The starting design is a 122-residue nanobody that sits against a largely helical face of its target, phosphoribosyl-ATP pyrophosphatase from Planctomycetota. Structures and effects on binding alike come from computation, not experiment.

Target: MPEDDVLNRLMSEIHNKAAQLPEKSYTTHLIRGGVEKMGAKILEEAAEVVDAAEKSTASDNDHLVYEACDVLYHLWVLLGSRGVTVDDLRRELQRREGTSGLEEKASRKAPDAT

Starting binder: EVQLLESGGGEVQPGGSLRLSCAASGFSSDDSTLSWYRQAPGKQREWVSTIDYIDRIDYAESVKGRFTISRDNAKNTLYLQMSSLRAEDTAVYYCAKVKHYYYDGAGYVDSWGQGTLVTVKP

Predicted structure:
Amino acid sequence: MPEDDVLNRLMSEIHNKAAQLPEKSYTTHLIRGGVEKMGAKILEEAAEVVDAAEKSTASDNDHLVYEACDVLYHLWVLLGSRGVTVDDLRRELQRREGTSGLEEKASRKAPDAT
Amino acid sequence: EVQLLESGGGEVQPGGSLRLSCAASGFSSDDSTLSWYRQAPGKQREWVSTIDYIDRIDYAESVKGRFTISRDNAKNTLYLQMSSLRAEDTAVYYCAKVKHYYYDGAGYVDSWGQGTLVTVKP
Repeated sequence: MPEDDVLNRLMSEIHNKAAQLPEKSYTTHLIRGGVEKMGAKILEEAAEVVDAAEKSTASDNDHLVYEACDVLYHLWVLLGSRGVTVDDLRRELQRREGTSGLEEKASRKAPDAT
Repeated sequence: EVQLLESGGGEVQPGGSLRLSCAASGFSSDDSTLSWYRQAPGKQREWVSTIDYIDRIDYAESVKGRFTISRDNAKNTLYLQMSSLRAEDTAVYYCAKVKHYYYDGAGYVDSWGQGTLVTVKP
């Protein structure tokens, strides 16, 4: 449901946590660790997604989905701690739908790009 | 890959002590929630103790005052110091890595070790 978008609700909760920094929150812990620590967690969780994908079967992706959501959560924490919104992400992805990779590179060409 | 390897199990007399170790690899223990569980013969696996990502510690009532959880982040290792051991403490002891849901509070066990057997003689 568009009005029940869980990704928007997650980002809104992270924005609230970044403003309030409640003490009994894992999200607060991540934010206080800074970009370096949040980034290390994103990379750690991404490796777990790869491991889960290597172990998944065509009929059983439940663990892969769990690991993917862990990456999304940690990515959302970093992005939300910097004030990024889901709409920011939508706008960029929508821009890419209207512009091919070859067209975009051509429009960026500098005088010395060869 | 996440790996957890328990050691330090063995046979002990009632009232004795053991120290269990869990060597972790594939992740950093210092920002993780780690737990001990145990499974006695014929029983369901039960929670024993947790140390969370900011070193908050909790124990099952049955072990409170007798067991101590700790970790050494330089060695990426979790410990369980067990004292005043009783026959009912006989079990396979498992180290567990816990992940947290994004709305705080509840976590779930993401990875298990293979276990180490503790036997307290009658």

Numbering is sequential along each chain, not by an antibody scheme. In the binder's first loop, CDR1, Asp31 forms a salt bridge with target Lys37. In CDR2, Tyr53 and Ile54 lie against target His29. In CDR3, Lys97 and Lys99 meet a cluster of acidic target residues, while Tyr102 rests on target Leu10 and Tyr73. Each variant is made from, and compared with, the incumbent, the best design so far.

Problem: Does S32T hurt predicted binding?

Solution: No, it helps, and the change is kept. In CDR1, Ser32 has no lasting contact, whereas threonine, one methyl group larger, grazes target Lys41. Elsewhere, binder Glu1 gains a backbone hydrogen bond to target Asp51, and binder Asp104 loses its bond to the backbone of target Tyr26. These shifts do not clearly explain the gain.

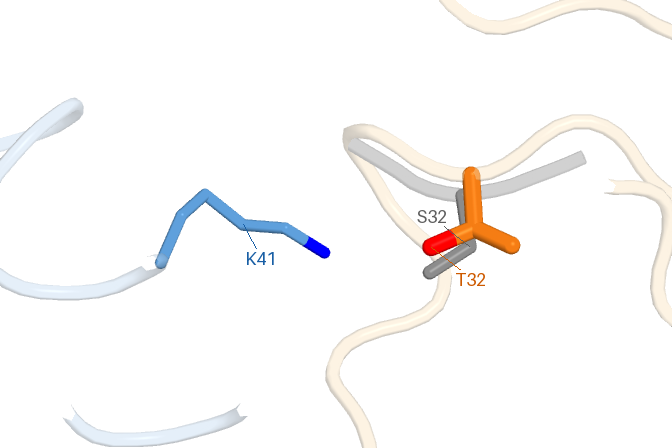
S32T beside target Lys41, with the old side chain gray, the new one orange and the target blue. Throughout, dashed lines are the polar contacts of just the one model drawn; the text counts only contacts that most of the models share.

Problem: Do F27N and D110W leave predicted affinity intact?

Solution: No, it drops, and the incumbent stays. In CDR3, Trp110 replaces a charge repulsion near target Glu67 with packing against that residue and target His63. In CDR1, however, Asn27 hardly reaches target Glu44, where Phe27 rested. Losing that ring may outweigh the new packing, but neither change is tested alone.

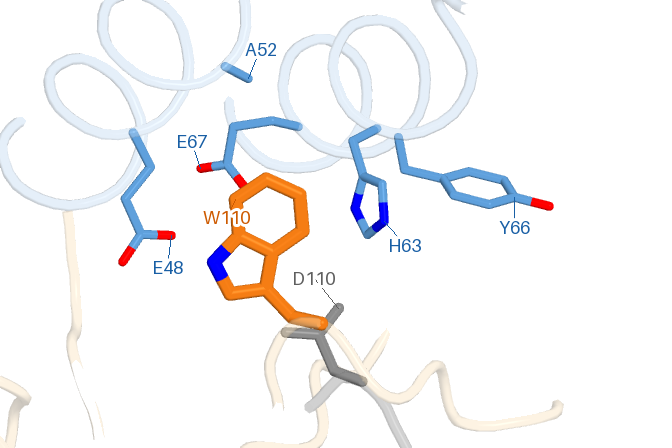
D110W near target His63, Tyr66 and Glu67.

Problem: In the model, do Y53P and I54H tighten or loosen the complex?

Solution: They loosen it greatly and are dropped. Both original CDR2 residues touch target His29, and Tyr53 also lies along target Ser25 and Tyr26, hydrogen-bonding to the latter's backbone. The variant cannot be placed reliably, so its contacts are unknown, though proline has neither tyrosine's aromatic ring nor its hydroxyl.

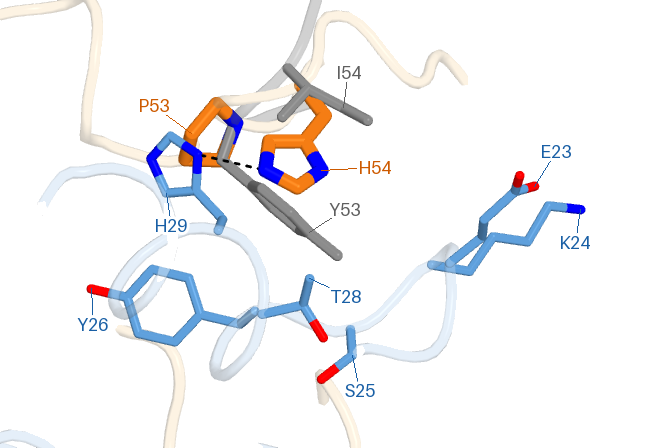
Y53P and I54H near target Ser25, Tyr26 and His29.

Problem: How do Y53W and R56W affect the computed favourability of binding?

Solution: It goes down sharply, so the incumbent stands. Binder Arg56 only brushes target Glu23 and Lys24, whereas Tyr53 is closely engaged with the same target loop. Two bulky tryptophans may not fit here, but no trustworthy arrangement emerges to show this.

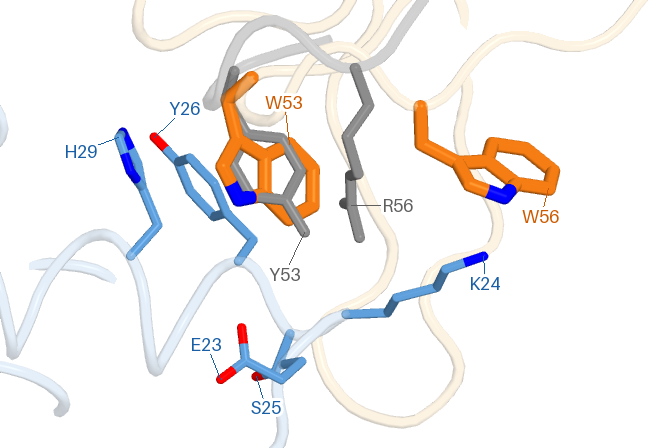
Y53W and R56W beside target Glu23 through Tyr26 and His29.

Problem: What happens to predicted affinity with Y102W and Y108R?

Solution: It rises, and both CDR3 changes are carried forward. Trp102 gives up tyrosine's hydrogen bond to target Asp70, but keeps the backbone bond to target Lys17 and extends its packing from target Tyr73 to Leu10 and Glu13. Arg108 loses Tyr108's hold on target Tyr66, while binder Tyr101 picks up target Asp70 and binder Asp110 bonds to target Tyr66. The broader ring plausibly helps, though the credit cannot be divided.

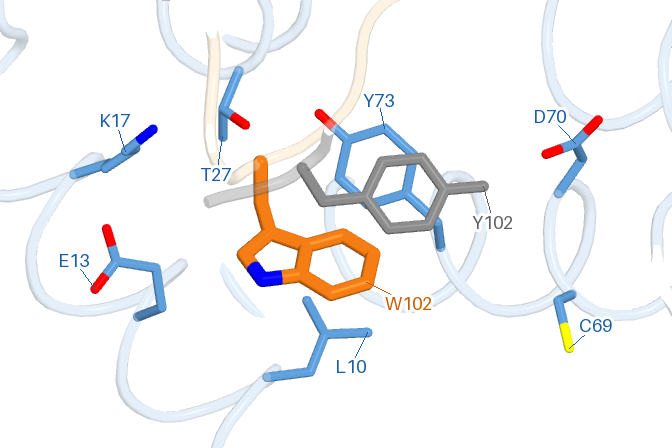
Y102W among target Leu10, Glu13, Lys17 and Tyr73.

Problem: Are Y53W and Y101M expected to make the binder stickier?

Solution: No, far less sticky, and neither is kept. The changes remove binder Tyr53 from the target loop and binder Tyr101 from its hydrogen bonds with target Tyr66 and Asp70. The model finds no dependable placement. A second large loss involving Y53W casts suspicion on it, without isolating it.

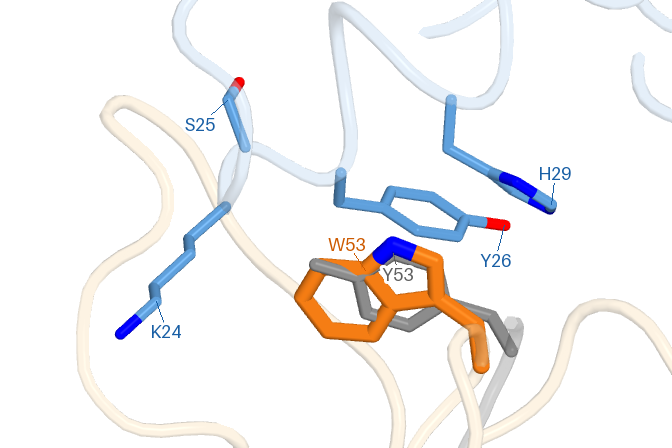
Y53W near target Ser25, Tyr26 and His29.

Problem: Does W102G hurt binding in the model?

Solution: Yes, and binder Trp102 stays. Glycine has no side chain to cover target Leu10, Glu13 and Tyr73, and only skims the site. Binder Tyr101 also loses its hydrogen bond to target Asp70. The loss of buried ring surface is the likely cause.

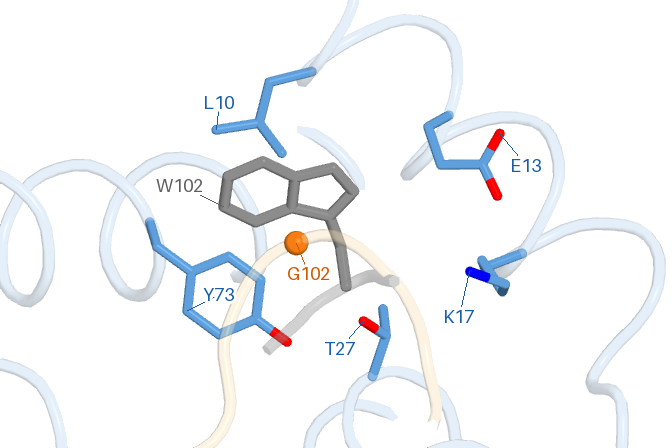
W102G among target Leu10, Glu13 and Tyr73.

Problem: Does Y101W leave computed affinity intact?

Solution: Yes, it is about the same, so the incumbent remains. Binder Trp101 leans on target Tyr66, replacing tyrosine's packing on target Asp70 and its hydrogen bonds to both. A larger aromatic surface may make up for the lost polar contacts.

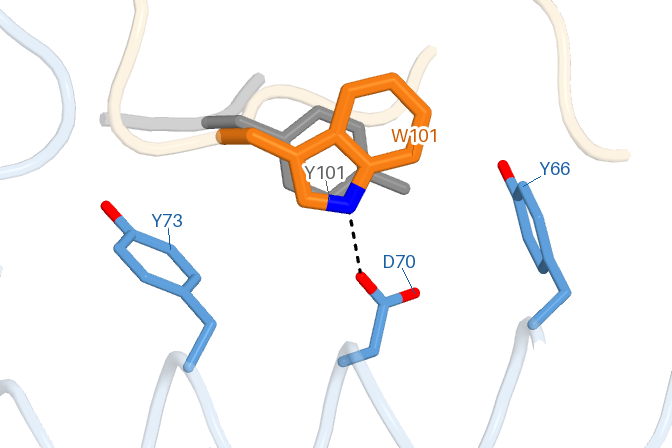
Y101W beside target Tyr66, Asp70 and Tyr73.

Problem: Does I54V tighten or loosen the modelled complex?

Solution: Neither, to any clear degree, and the change is not adopted. At binder position 54, valine rests on target His29 as isoleucine does, suggesting that isoleucine's extra carbon adds little.

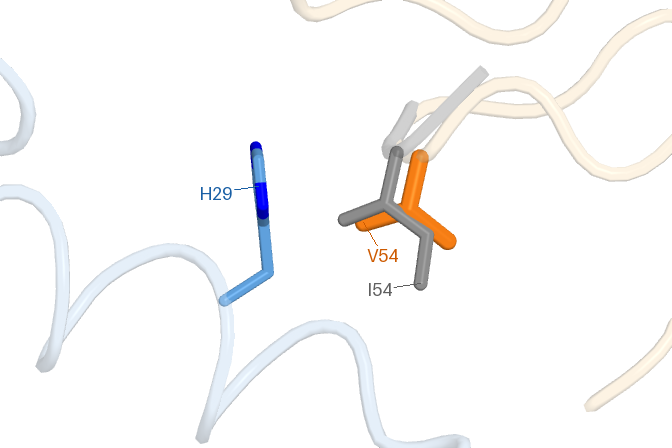
I54V against target His29.

Problem: How does Y53F affect the predicted favourability of binding?

Solution: It goes down, and binder Tyr53 is retained. Phenylalanine still lies against target Ser25, Tyr26 and His29, but cannot hydrogen-bond to the Tyr26 backbone. This points to a role for the hydroxyl, although binder Arg56 also moves close to the similarly charged target Lys24.

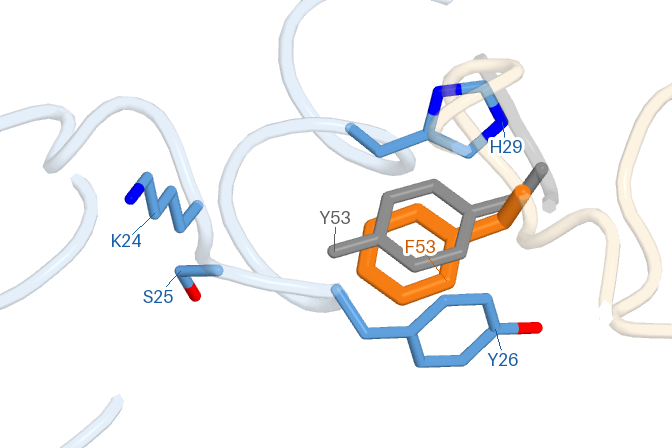
Y53F beside target Lys24, Ser25, Tyr26 and His29.

Problem: How does predicted affinity respond to I54E?

Solution: It rises, and this variant becomes the incumbent. Binder Glu54 preserves the packing against target His29 and adds a hydrogen bond to it, while binder Arg56 settles against target Lys24. A carboxylate can accept a hydrogen bond from histidine, which probably explains its advantage over a hydrocarbon side chain.

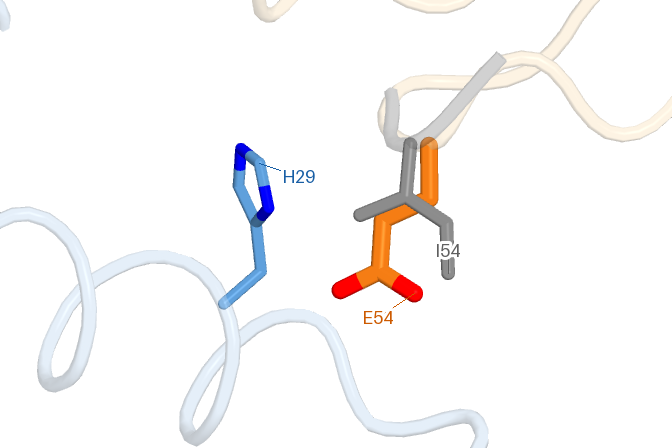
I54E next to target His29.

Problem: Does Y53R make the binder stickier in the model?

Solution: No, much less sticky, and it is discarded. With no reliable placement, the new contacts cannot be read. Flexible, positive arginine is presumably a poor substitute for the flat ring that binder Tyr53 lays against target Ser25, Tyr26 and His29.

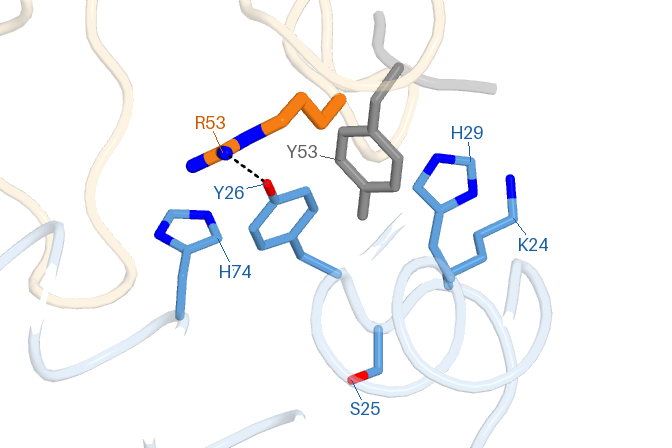
Y53R near target Lys24, Ser25, Tyr26 and His29.

Problem: Is Y101L predicted to hurt binding?

Solution: Yes, so the incumbent holds. Binder Tyr101 both presses on target Asp70 and hydrogen-bonds to it, while leucine scarcely reaches it. Since tryptophan is tolerated without that bond, a large aromatic side chain seems to be what this position needs.

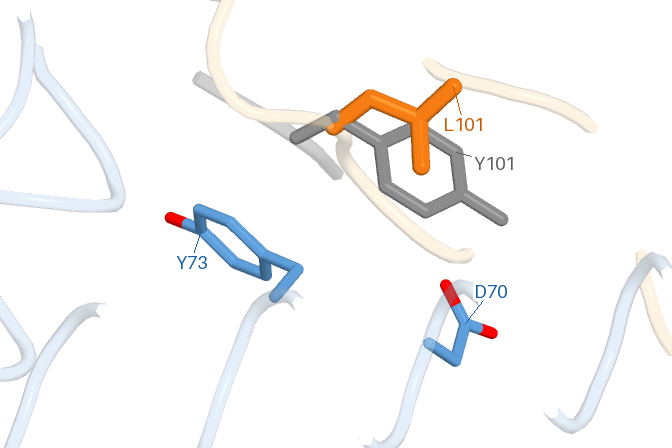
Y101L beside target Asp70 and Tyr73.

Problem: Does modelled affinity stay intact with D31S and T32E?

Solution: No, it drops steeply, and both are left behind. Binder Ser31 loses aspartate's hydrogen bond to target His29 and reduces the salt bridge with target Lys37 to a hydrogen bond. Binder Glu32 turns threonine's hydrogen bond with target Lys41 into a salt bridge, but sits near the negative target Glu44. Binder Asp104 also loses its salt bridge to target Lys17. Either change, or both, could be responsible.

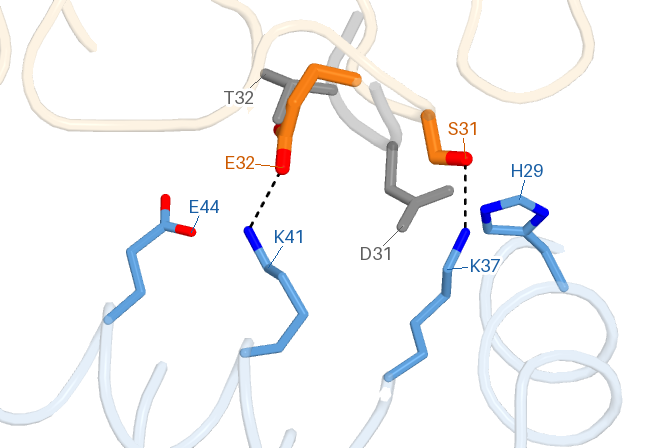
D31S and T32E facing target His29, Lys37, Lys41 and Glu44.

Problem: Does E54Q tighten or loosen the computed complex?

Solution: It loosens it, and binder Glu54 stays. Glutamine is nearly the same size but neutral, and it loses the hydrogen bond and most of the contact with target His29. The negative charge therefore appears to matter.

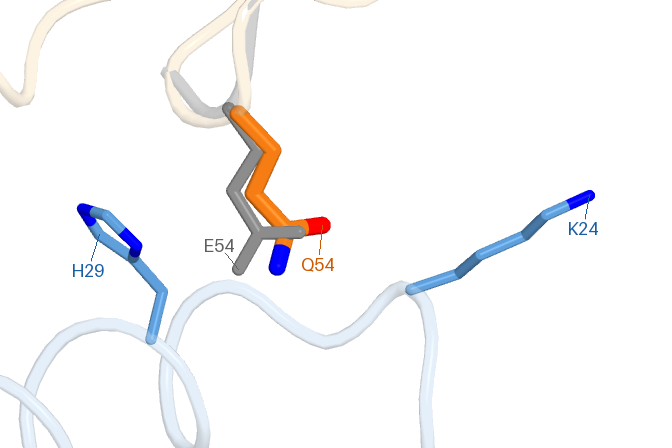
E54Q near target Lys24 and His29.

Problem: With binder Glu54 now in place, how does W102G affect the computed favourability of binding?

Solution: It goes down again, leaving the incumbent unchanged. The backbone of binder Gly102 hydrogen-bonds to target Lys17 and Thr27, but this apparently cannot replace tryptophan's packing against target Leu10 and Tyr73.

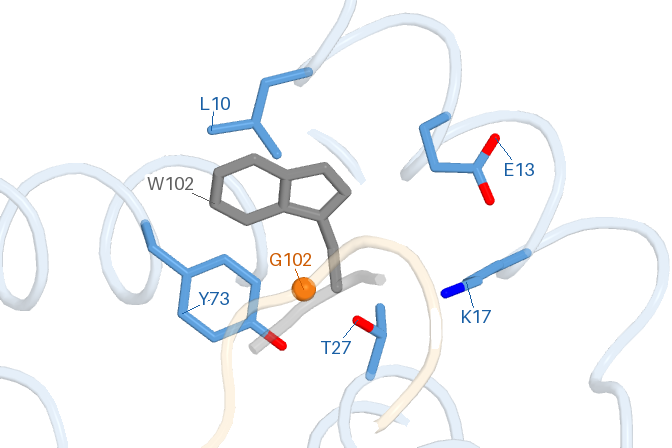
W102G with target Leu10, Lys17, Thr27 and Tyr73.

Problem: What do S28N and W102K do to predicted affinity?

Solution: It falls, and neither is kept. Binder Asn28 makes the same backbone hydrogen bond to target Glu44 as serine. Binder Lys102 finds no stable partner, giving up tryptophan's contacts with target Leu10, Lys17 and Tyr73. That makes W102K the likelier cause, though it is not tested alone.

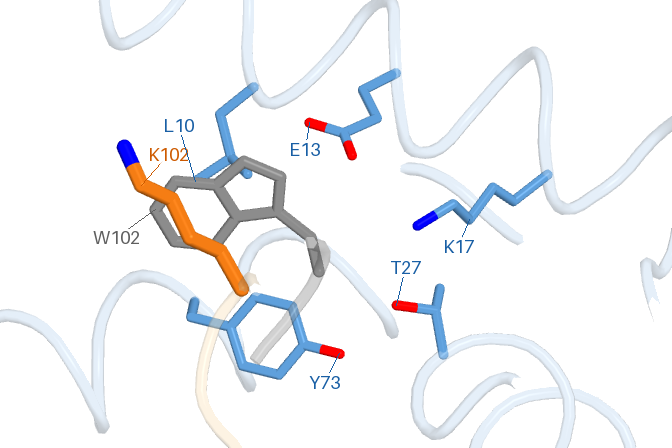
W102K among target Leu10, Lys17 and Tyr73.

Problem: Is K97R expected to make the binder stickier?

Solution: Yes, stickier, and it joins the incumbent. In CDR3, Arg97 keeps lysine's salt bridge with target Glu48. Binder Asp110 gains packing against target Tyr66, while binder Lys99 loses its salt bridge to target Glu67. Arginine's broad charged group may pair better with the carboxylate, but the contacts do not settle this.

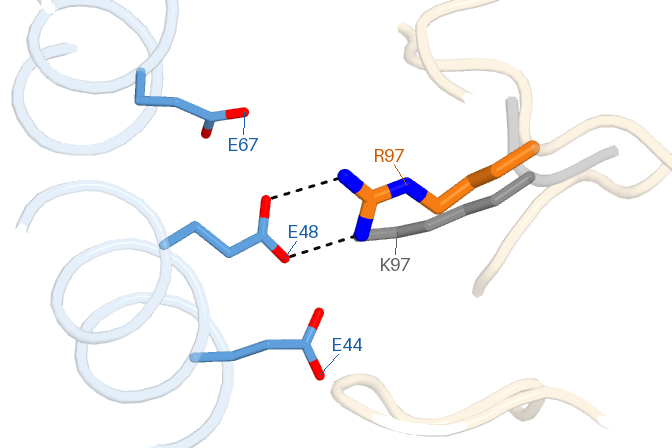
K97R near target Glu44, Glu48 and Glu67.

The best design overall carries S32T, I54E, K97R, Y102W and Y108R. Its interface is modelled with confidence, and its predicted binding is far better than the start's.

Final binder: EVQLLESGGGEVQPGGSLRLSCAASGFSSDDTTLSWYRQAPGKQREWVSTIDYEDRIDYAESVKGRFTISRDNAKNTLYLQMSSLRAEDTAVYYCARVKHYWYDGAGRVDSWGQGTLVTVKP

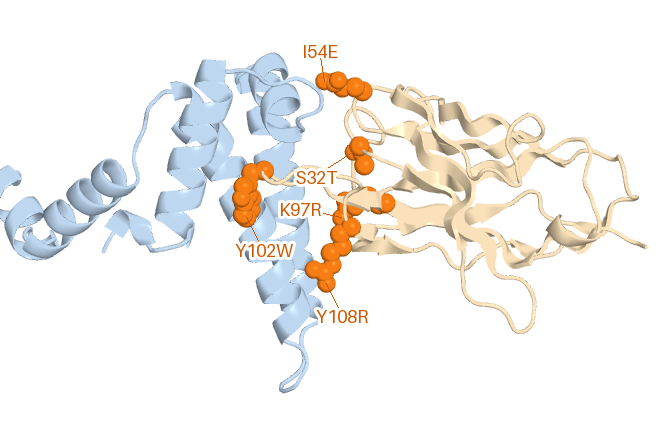
The whole final complex, with the target pale blue, the binder pale orange and the side chains that differ from the start as orange spheres.

The predictions favor aromatic anchors supported by matched charges. Binder position 53 prefers tyrosine, with its ring against target Ser25, Tyr26 and His29 and a hydrogen bond to the target backbone. Position 102 suits tryptophan over target Leu10, Glu13 and Tyr73, and position 101 accepts tyrosine or tryptophan near target Tyr66 and Asp70. Around these, the favored design sets Glu54 against target His29, Asp31 against target Lys37 and Thr32 against target Lys41, while Arg97 and Lys99 meet the target's acidic Glu48, Glu45 and Asp70.

On the binder, the predictions argue against replacing Tyr53, removing the rings at 101 or 102, or swapping Glu54 for glutamine. They also disfavor F27N with D110W and D31S with T32E, two pairs that gain new contacts while giving up existing ones.